# Nanobody mutations against a Vibrio DUF1566 domain-containing protein

The target is a DUF1566 domain-containing protein from Vibrio.

Target sequence: METDNHGPTGEFATFRNLEPTRLCAQYNTIGLYGRTNWRLATRDELSSLHSHYGNMFNAKGWATGDFYWSATSSGSNYYRVALGDGVVGSSPLSYHNYASCVSDS

Starting nanobody, numbered sequentially along its chain: QVQLQESGGGLVQPGGSLRLSCAASGSVSILDDRGWYRQAPGKQREPVAISLTERLHLYAEPVKGRFTISRDNAQNKVYLQMNSLKPEDTAVYYCWLQHYDTGAESWGQGTQVTVSS

This is the structural model for those sequences.
């Protein structure tokens, strides 16, 4: 599984509303890294990253000052995962969280 | 419901520069993606640059480092600064907008860019 590693430029930007989904969709439009199957990770996929690597800033330099959006819905909210300590929450789309896209091999 | 009008195309020598502008009117949101596509004779229309926010921009590989997209949300304009132009950049350039909520696309009528000695 390939990731965009902190977003398209490595910046620690946060996103809200439909921006995270549109980010991954436009990666597909432009063919980022020669791939066209970019998407947001599920809650379980993000939790698995933390379970495997621990604190993602220490392990891979990912931002950990806030949560990451997942593709997994919780009613009208979406789950989010803190990659510093593995905490899972949920929030309305109006919140600002980090976003990272993934591409399956 | 969205009208897009391009300007700034023309004839330029290799190594030269051009700046394209696109004015959007109608039902636009700052959340809408916008950008530039191009179509050379006998080729499919292809994406060139996409602006998702005022700070987040994506570029097709052949133009990275040479082209820069920018937007003015207050005036609903998007720009493409094209530097170090090559004959391969010759195409009709189309302004493009995609609504954030429906995914519906709007297209300008195009502006010709010709890079030739």
């Amino acid at each position: 599984m390939e990731t965009d590693n902190h977003g398209p430029t490595g910046e620690f930007a946060t996103f809200r509303n439909l921006e995270p989904t549109r980010l991954c969709a436009q990666y597909n439009t432009i063919g980022l890294y020669g791939r066209t199957n970019w998407r947001l990770a599920t809650r379980d996929e993000l939790s698995s990253l933390h379970s495997h690597y621990g604190n993602m800033f220490n392990a891979k330099g990912w931002a950990t000052g806030d949560f990451y959006w997942s593709a997994t819905s919780s009613g009208s909210n979406y789950y989010r995962v803190a990659l510093g300590d593995g905490v899972v929450g949920s929030s309305p789309l109006s919140y600002h969280n980090y976003a990272s896209c993934v591409s399956d091999s | 419901q969205v009208q897009l009008q391009e300007s700034g195309g023309g004839l330029v020598q290799p190594g030269g520069s051009l700046r394209l502008s696109c004015a959007a009117s109608g039902s636009v949101s700052i959340l809408d993606d916008r950008g530039w596509y191009r179509q050379a004779p006998g080729k499919q229309r292809e994406p060139v640059a996409i602006s998702l926010t005022e700070r987040l921009h994506l570029y097709a590989e052949p133009v990275k480092g040479r082209f820069t997209i920018s937007r003015d949300n207050a005036q609903n304009k998007v720009y493409l600064q094209m530097n170090s132009l090559k004959p391969e950049d010759t195409a009709v350039y189309y302004c493009w907008l995609q609504h954030y909520d429906t995914g519906a696309e709007s297209w300008g009528q195009g502006t010709q860019v010709t890079v030739s000695s």

All structures and binding outcomes here are computational predictions, and none has been measured.

## CDR2 and the other loops around target P8 and R22

The first variant combines L52S and L56Y in CDR2, where L52 packs against target L23 and Q26, and L56 against target P8 and F15. It underperforms the starting design in silico, and no reliable pose emerges. Serine may leave hydrophobic surface uncovered, or tyrosine may fit poorly; the pairing cannot separate these possibilities.

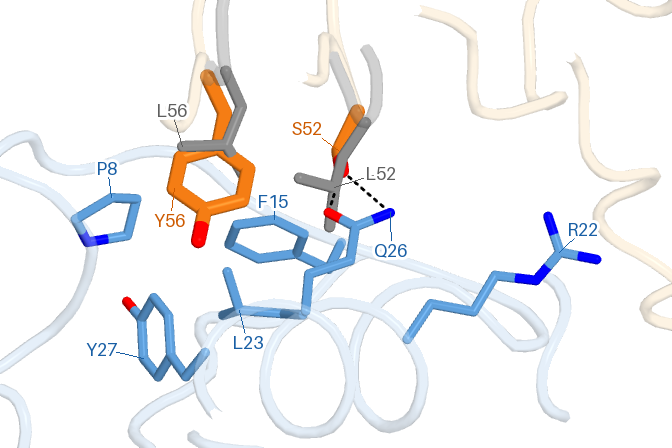
L52S and L56Y near target P8, F15, L23 and Q26, with old side chains gray, new ones orange and target residues blue. In every panel, a dashed line is a polar contact in that particular model; the text counts only contacts that most of the models share.

L56M alone changes the leucine lying against target P8 and F15. The predicted effect is negative, and the nanobody cannot be placed with confidence. Methionine is also hydrophobic, so its more flexible, unbranched shape may be the difficulty.

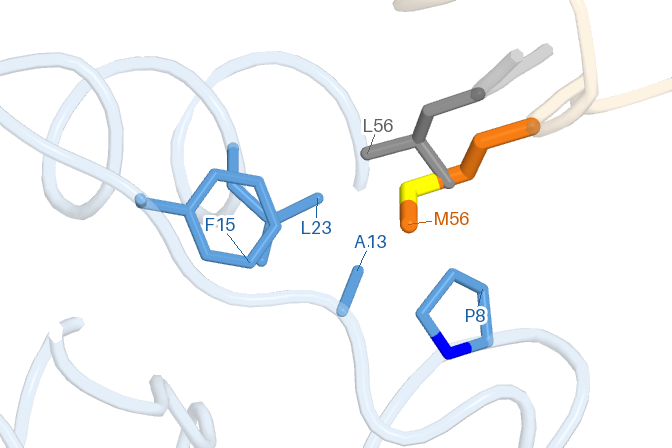
L56M beside target P8, A13, F15 and L23.

In CDR3, Y100W enlarges a ring that rests on target R22. By the model, this variant is less likely to bind. Its pose is uncertain, so crowding by the larger indole is only a conjecture.

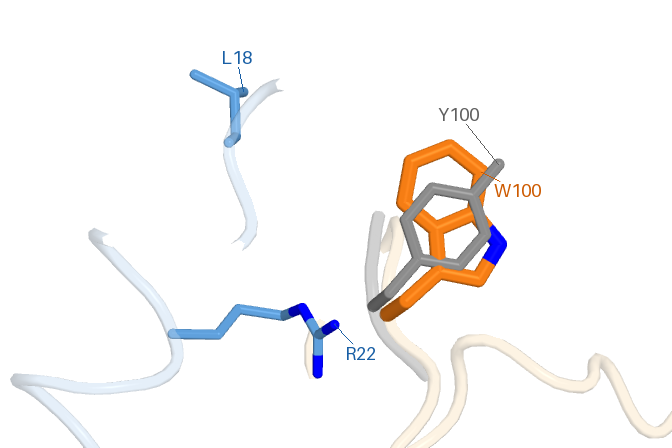
Y100W beside target L18 and R22.

R55I and L56S alter CDR2 neighbors, one grazing target E11 and the other covering target P8 and F15. The pair is computed to be unfavorable and yields no dependable complex. Losing either the positive charge near a glutamate or the leucine's packing could be responsible.

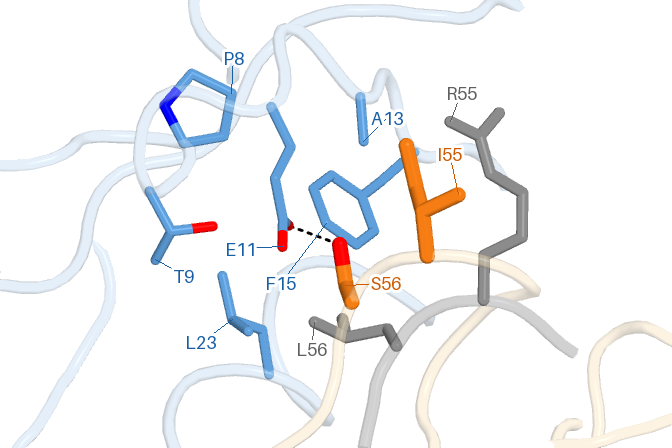
R55I and L56S near target P8, E11 and F15.

L31G changes a CDR1 residue whose backbone hydrogen-bonds to target R22, while L56F replaces the leucine on target P8 and F15. The modelled interface is essentially as good as before, and the starting design remains the running best. G31 only brushes R22, and F56 lies against target L23 and Y27. Both mutations may be tolerated, or their effects may cancel.

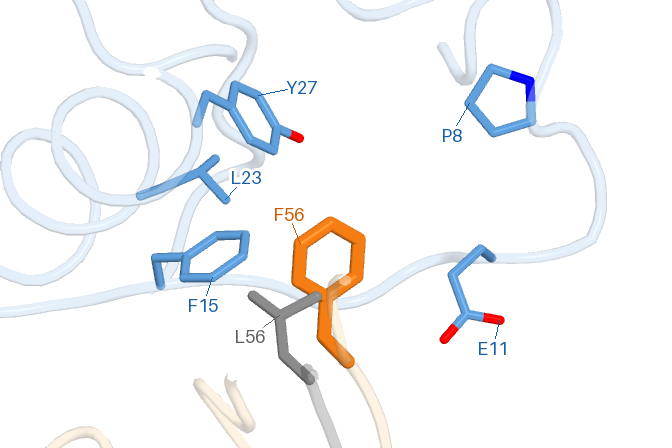
L56F among target P8, F15, L23 and Y27.

## CDR1 and CDR2 against the target helix

The next variant carries D33Q and L58I. In CDR1, D33 packs against target R22 and Q26, forming a salt bridge with the former and a hydrogen bond with the latter. In CDR2, L58 contacts target P8, Q26, Y27 and I30. The predicted effect is negative, with no trustworthy pose. Glutamine gives up the charge and isoleucine branches closer to the backbone, but neither can be singled out.

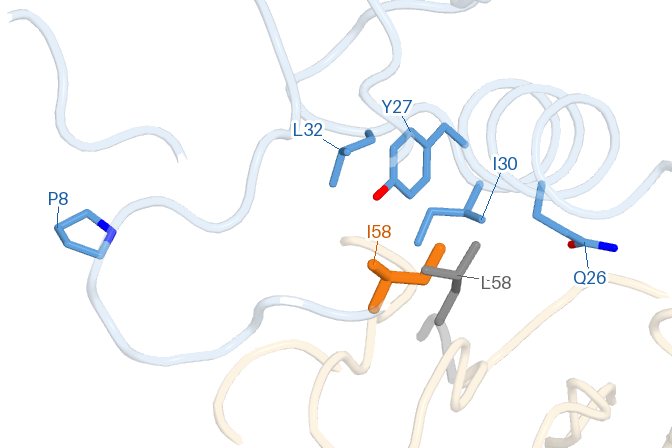
L58I near target P8, Q26, Y27, I30 and L32.

D33F replaces the same salt-bridging aspartate, together with Y59A at a CDR2 residue that only skims target I30. The modelled interface improves, and this variant becomes the running best. F33 packs against target R22, L23 and Q26, while A59 remains marginal.

The nanobody also shifts. Its L52 reaches target Y27, T53 hydrogen-bonds to target E11, and W96 meets target Q26. In exchange, binder L31 loses its bond to R22, I50 leaves target T29, and L58 leaves Q26. A ring covering the nonpolar parts of these helical side chains plausibly outweighs the salt bridge, although Y59A may contribute.

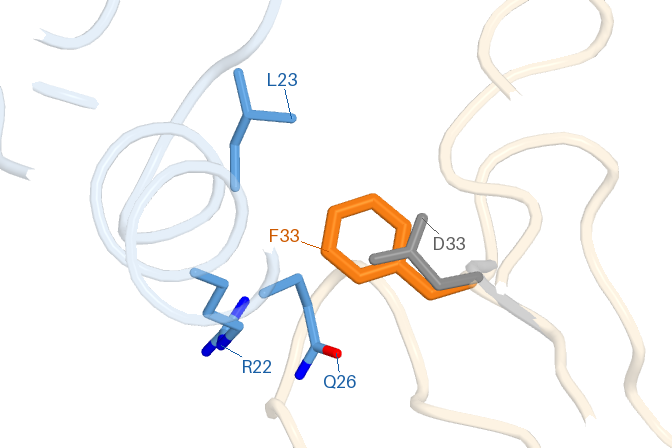
D33F against target R22, L23 and Q26, with the old binder laid onto the new pose.

## CDR3 and CDR2 from target F15 to I30

Y100L changes the CDR3 tyrosine, which in the shifted pose packs on target E19 and hydrogen-bonds through its backbone to target R22. The variant outperforms the running best in silico by a wide margin and is carried forward. L100 keeps both interactions and adds packing against target F15. A compact hydrophobic side chain probably reaches this phenylalanine more easily than a bulky ring can.

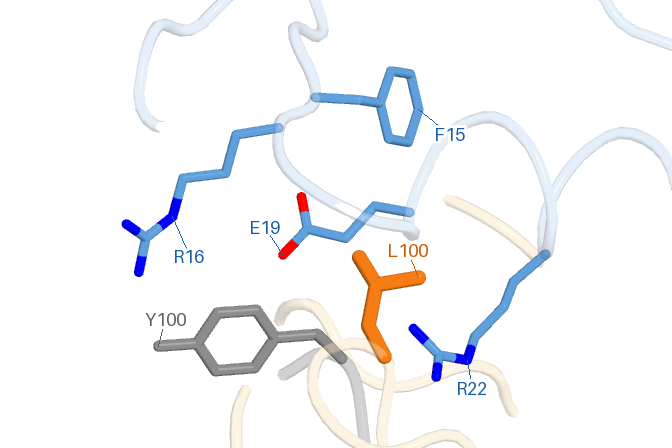
Y100L near target F15, E19 and R22.

Q98W replaces a CDR3 glutamine that hydrogen-bonds to target Q26. The mutation is computed to be unfavorable. W98 packs on target R22 and Q26, but the hydrogen bond disappears and the pose moves. Binder F33 loses R22, P47 loses target T29 and I50 loses Q26. New contacts elsewhere, including binder L31 on target A13, apparently fail to compensate.

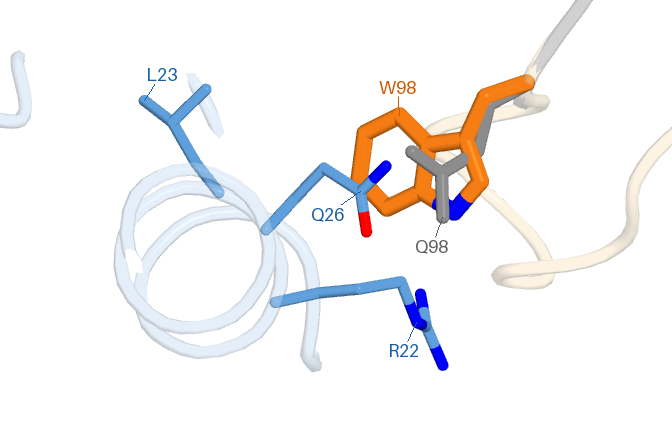
Q98W near target R22, L23 and Q26, with the old binder laid onto the new pose.

In CDR2, I50Y replaces an isoleucine seated on target Q26 and I30. The modelled interface deteriorates sharply. Y50 retains only I30, and the nanobody moves, separating its F33 from target R22, P47 from target T29 and L52 from Q26. Despite some new packing, the ring seems too large to preserve the fit along the helix.

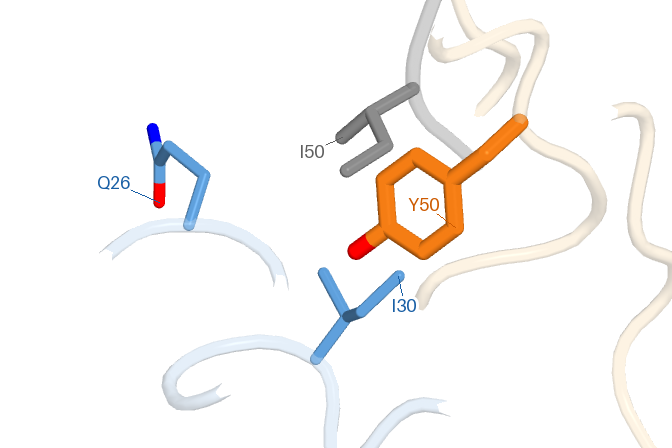
I50Y beside target Q26 and I30.

L56F is next combined with L100Y. Binder L56 now rests on target Y27, and L100 on target F15 and E19. This variant is much less likely to bind, by the model. F56 adds target G7 and P8, but Y100 loses F15. Binder I50 also leaves target Q26, L58 leaves target L32, and T102 loses its backbone bond to target R22. The reversion is the likelier cause, since it undoes a large gain, whereas L56F appeared earlier in a neutral variant.

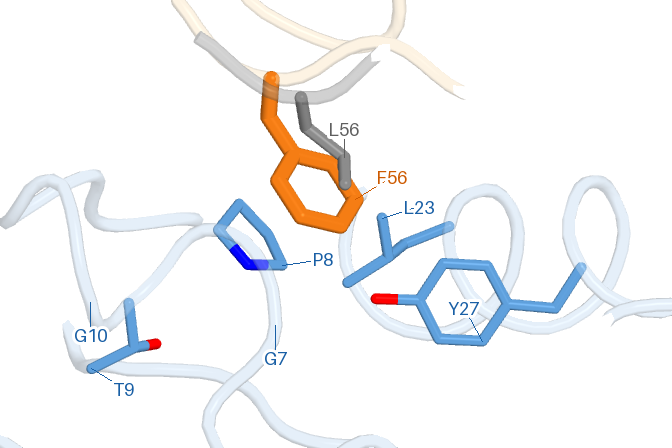
L56F near target G7, P8, L23 and Y27.

L52R introduces a charge where CDR2 packs against target L23, Q26 and Y27. The predicted effect is strongly negative, and no convincing pose is found. Together with the earlier serine-containing variant, this suggests that the site needs a nonpolar side chain.

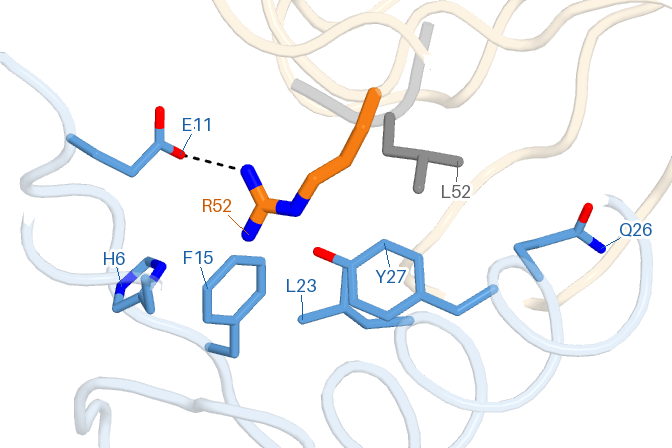
L52R near target L23, Q26 and Y27.

## CDR1 and CDR3 around target E19 and R22

H99Q and G103E change CDR3 residues that make only glancing contact with target R22. The variant underperforms in silico. Q99 has no persistent contact, while E103 packs against R22 and forms a salt bridge with it. Binder T102, however, loses its backbone bond to R22. The new charge pair may come at the expense of loop geometry, though H99Q could also matter.

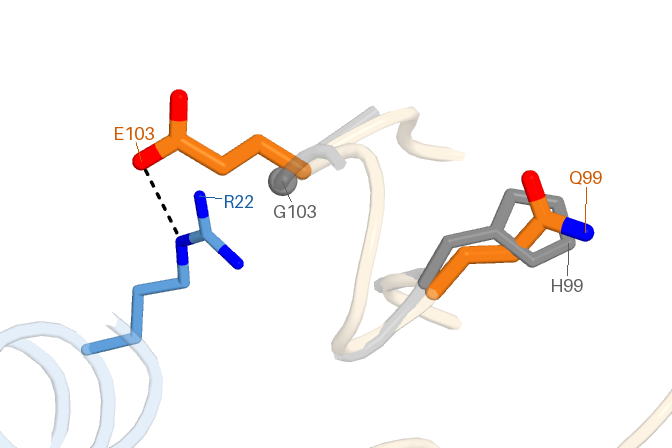
H99Q and G103E beside target R22.

L31R changes a CDR1 leucine that has no lasting target contact in the running best. The mutation is computed to be favorable and is retained. R31 forms a salt bridge with target E19 and a hydrogen bond to the backbone of target T14. Arginine's length and charge appear to bring an idle position within reach of polar partners.

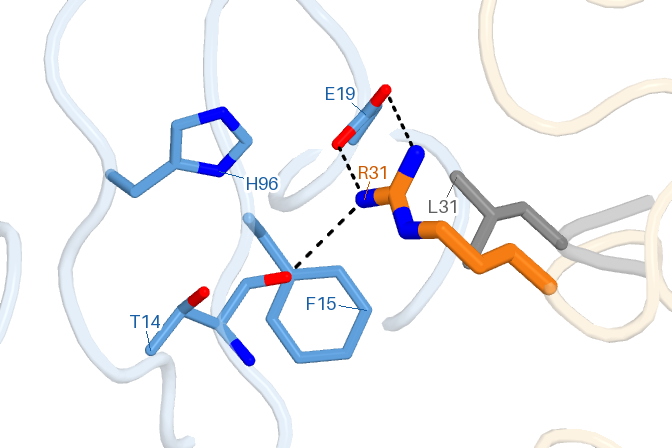
L31R near target T14, F15 and E19.

L100K and G103N replace the CDR3 leucine on target F15 and E19 and the glycine at the edge of target R22. The modelled interface deteriorates substantially. K100 keeps its backbone bond to R22 but loses the packing, and both it and binder R31 lie near the positively charged target R16. N103 hydrogen-bonds to R22, while binder T102 ceases to. Lost hydrophobic contact and charge repulsion are plausible causes, although neither mutation is isolated.

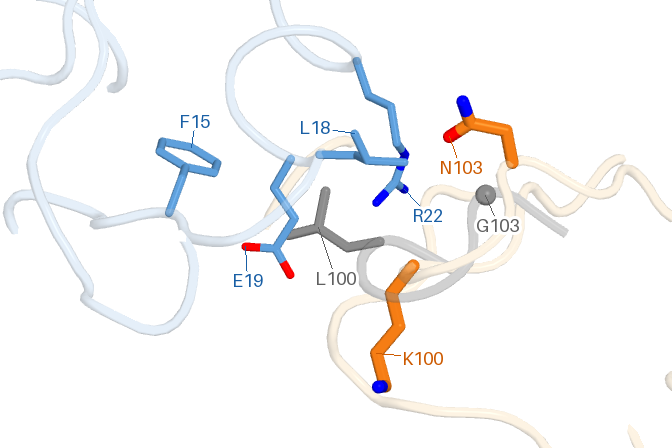
L100K and G103N near target F15, E19 and R22.

Q98P alters the CDR3 hydrogen-bond partner of target Q26, and G103L the glycine skirting target R22. By the model, binding becomes far less likely. Both new residues merely graze R22, and the bond to Q26 is gone. Binder L100 loses target F15, L56 loses target Y27, and D101 loses its backbone bond to R22. Adding proline while removing glycine probably distorts the loop.

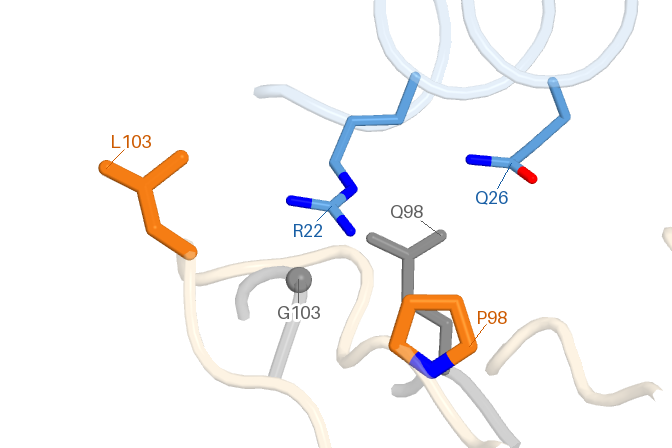
Q98P and G103L near target R22 and Q26.

D101L and G103S change a CDR3 aspartate, whose backbone bonds to target R22, and the nearby glycine that lightly touches the same arginine. The predicted effect is negative. L101 preserves the bond and S103 packs on R22, but binder T102 again loses its own bond. Every replacement of G103 accompanies the loss of a backbone bond to R22, suggesting that glycine supports the loop's shape, though it is never mutated alone.

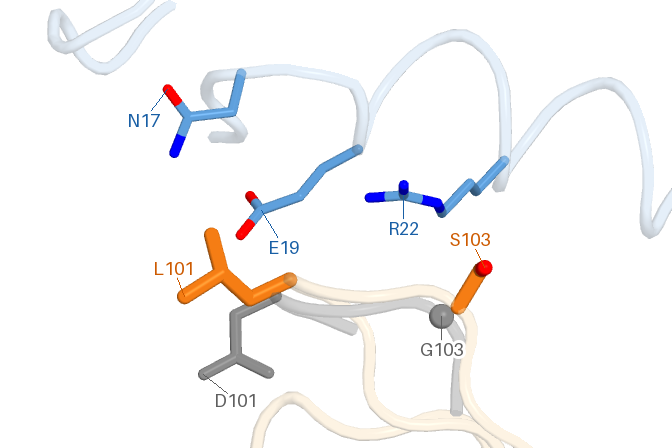
D101L and G103S near target N17, E19 and R22.

## What the target wants from a binder

The best design overall carries L31R, D33F, Y59A and Y100L. It far outperforms the starting design in silico, and its interface is predicted with confidence.

Final sequence: QVQLQESGGGLVQPGGSLRLSCAASGSVSIRDFRGWYRQAPGKQREPVAISLTERLHLAAEPVKGRFTISRDNAQNKVYLQMNSLKPEDTAVYYCWLQHLDTGAESWGQGTQVTVSS

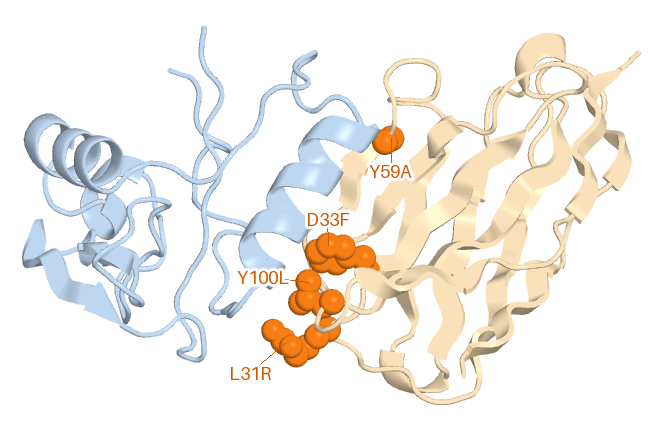
The final complex, with the target pale blue, the binder pale orange and side chains that differ from the start as orange spheres.

The predictions favor a largely hydrophobic surface laid along the target's helix. Binder F33 supplies a ring over target R22, L23 and Q26. Medium-sized aliphatic side chains suit CDR2, with I50 on target Q26 and I30, L52 on target L23, Q26 and Y27, L56 on target P8 and Y27, and L58 on target Y27, I30 and L32. In CDR3, leucine at 100 reaches target F15 and E19 and gives the clearest single gain.

The favored polar contacts are specific: arginine at binder position 31 for target E19 and T14, glutamine at 98 for target Q26, and the backbone of residues 100 to 102 for target R22, probably helped by glycine at 103.

The predictions disfavor large rings at binder positions 50, 98 and 100, and arginine at 52. Less conclusively, they argue against lysine at 100 and against replacing G103. Extra contacts, even a salt bridge, appear to be a poor trade when they disturb the helix packing or the CDR3 backbone bonds.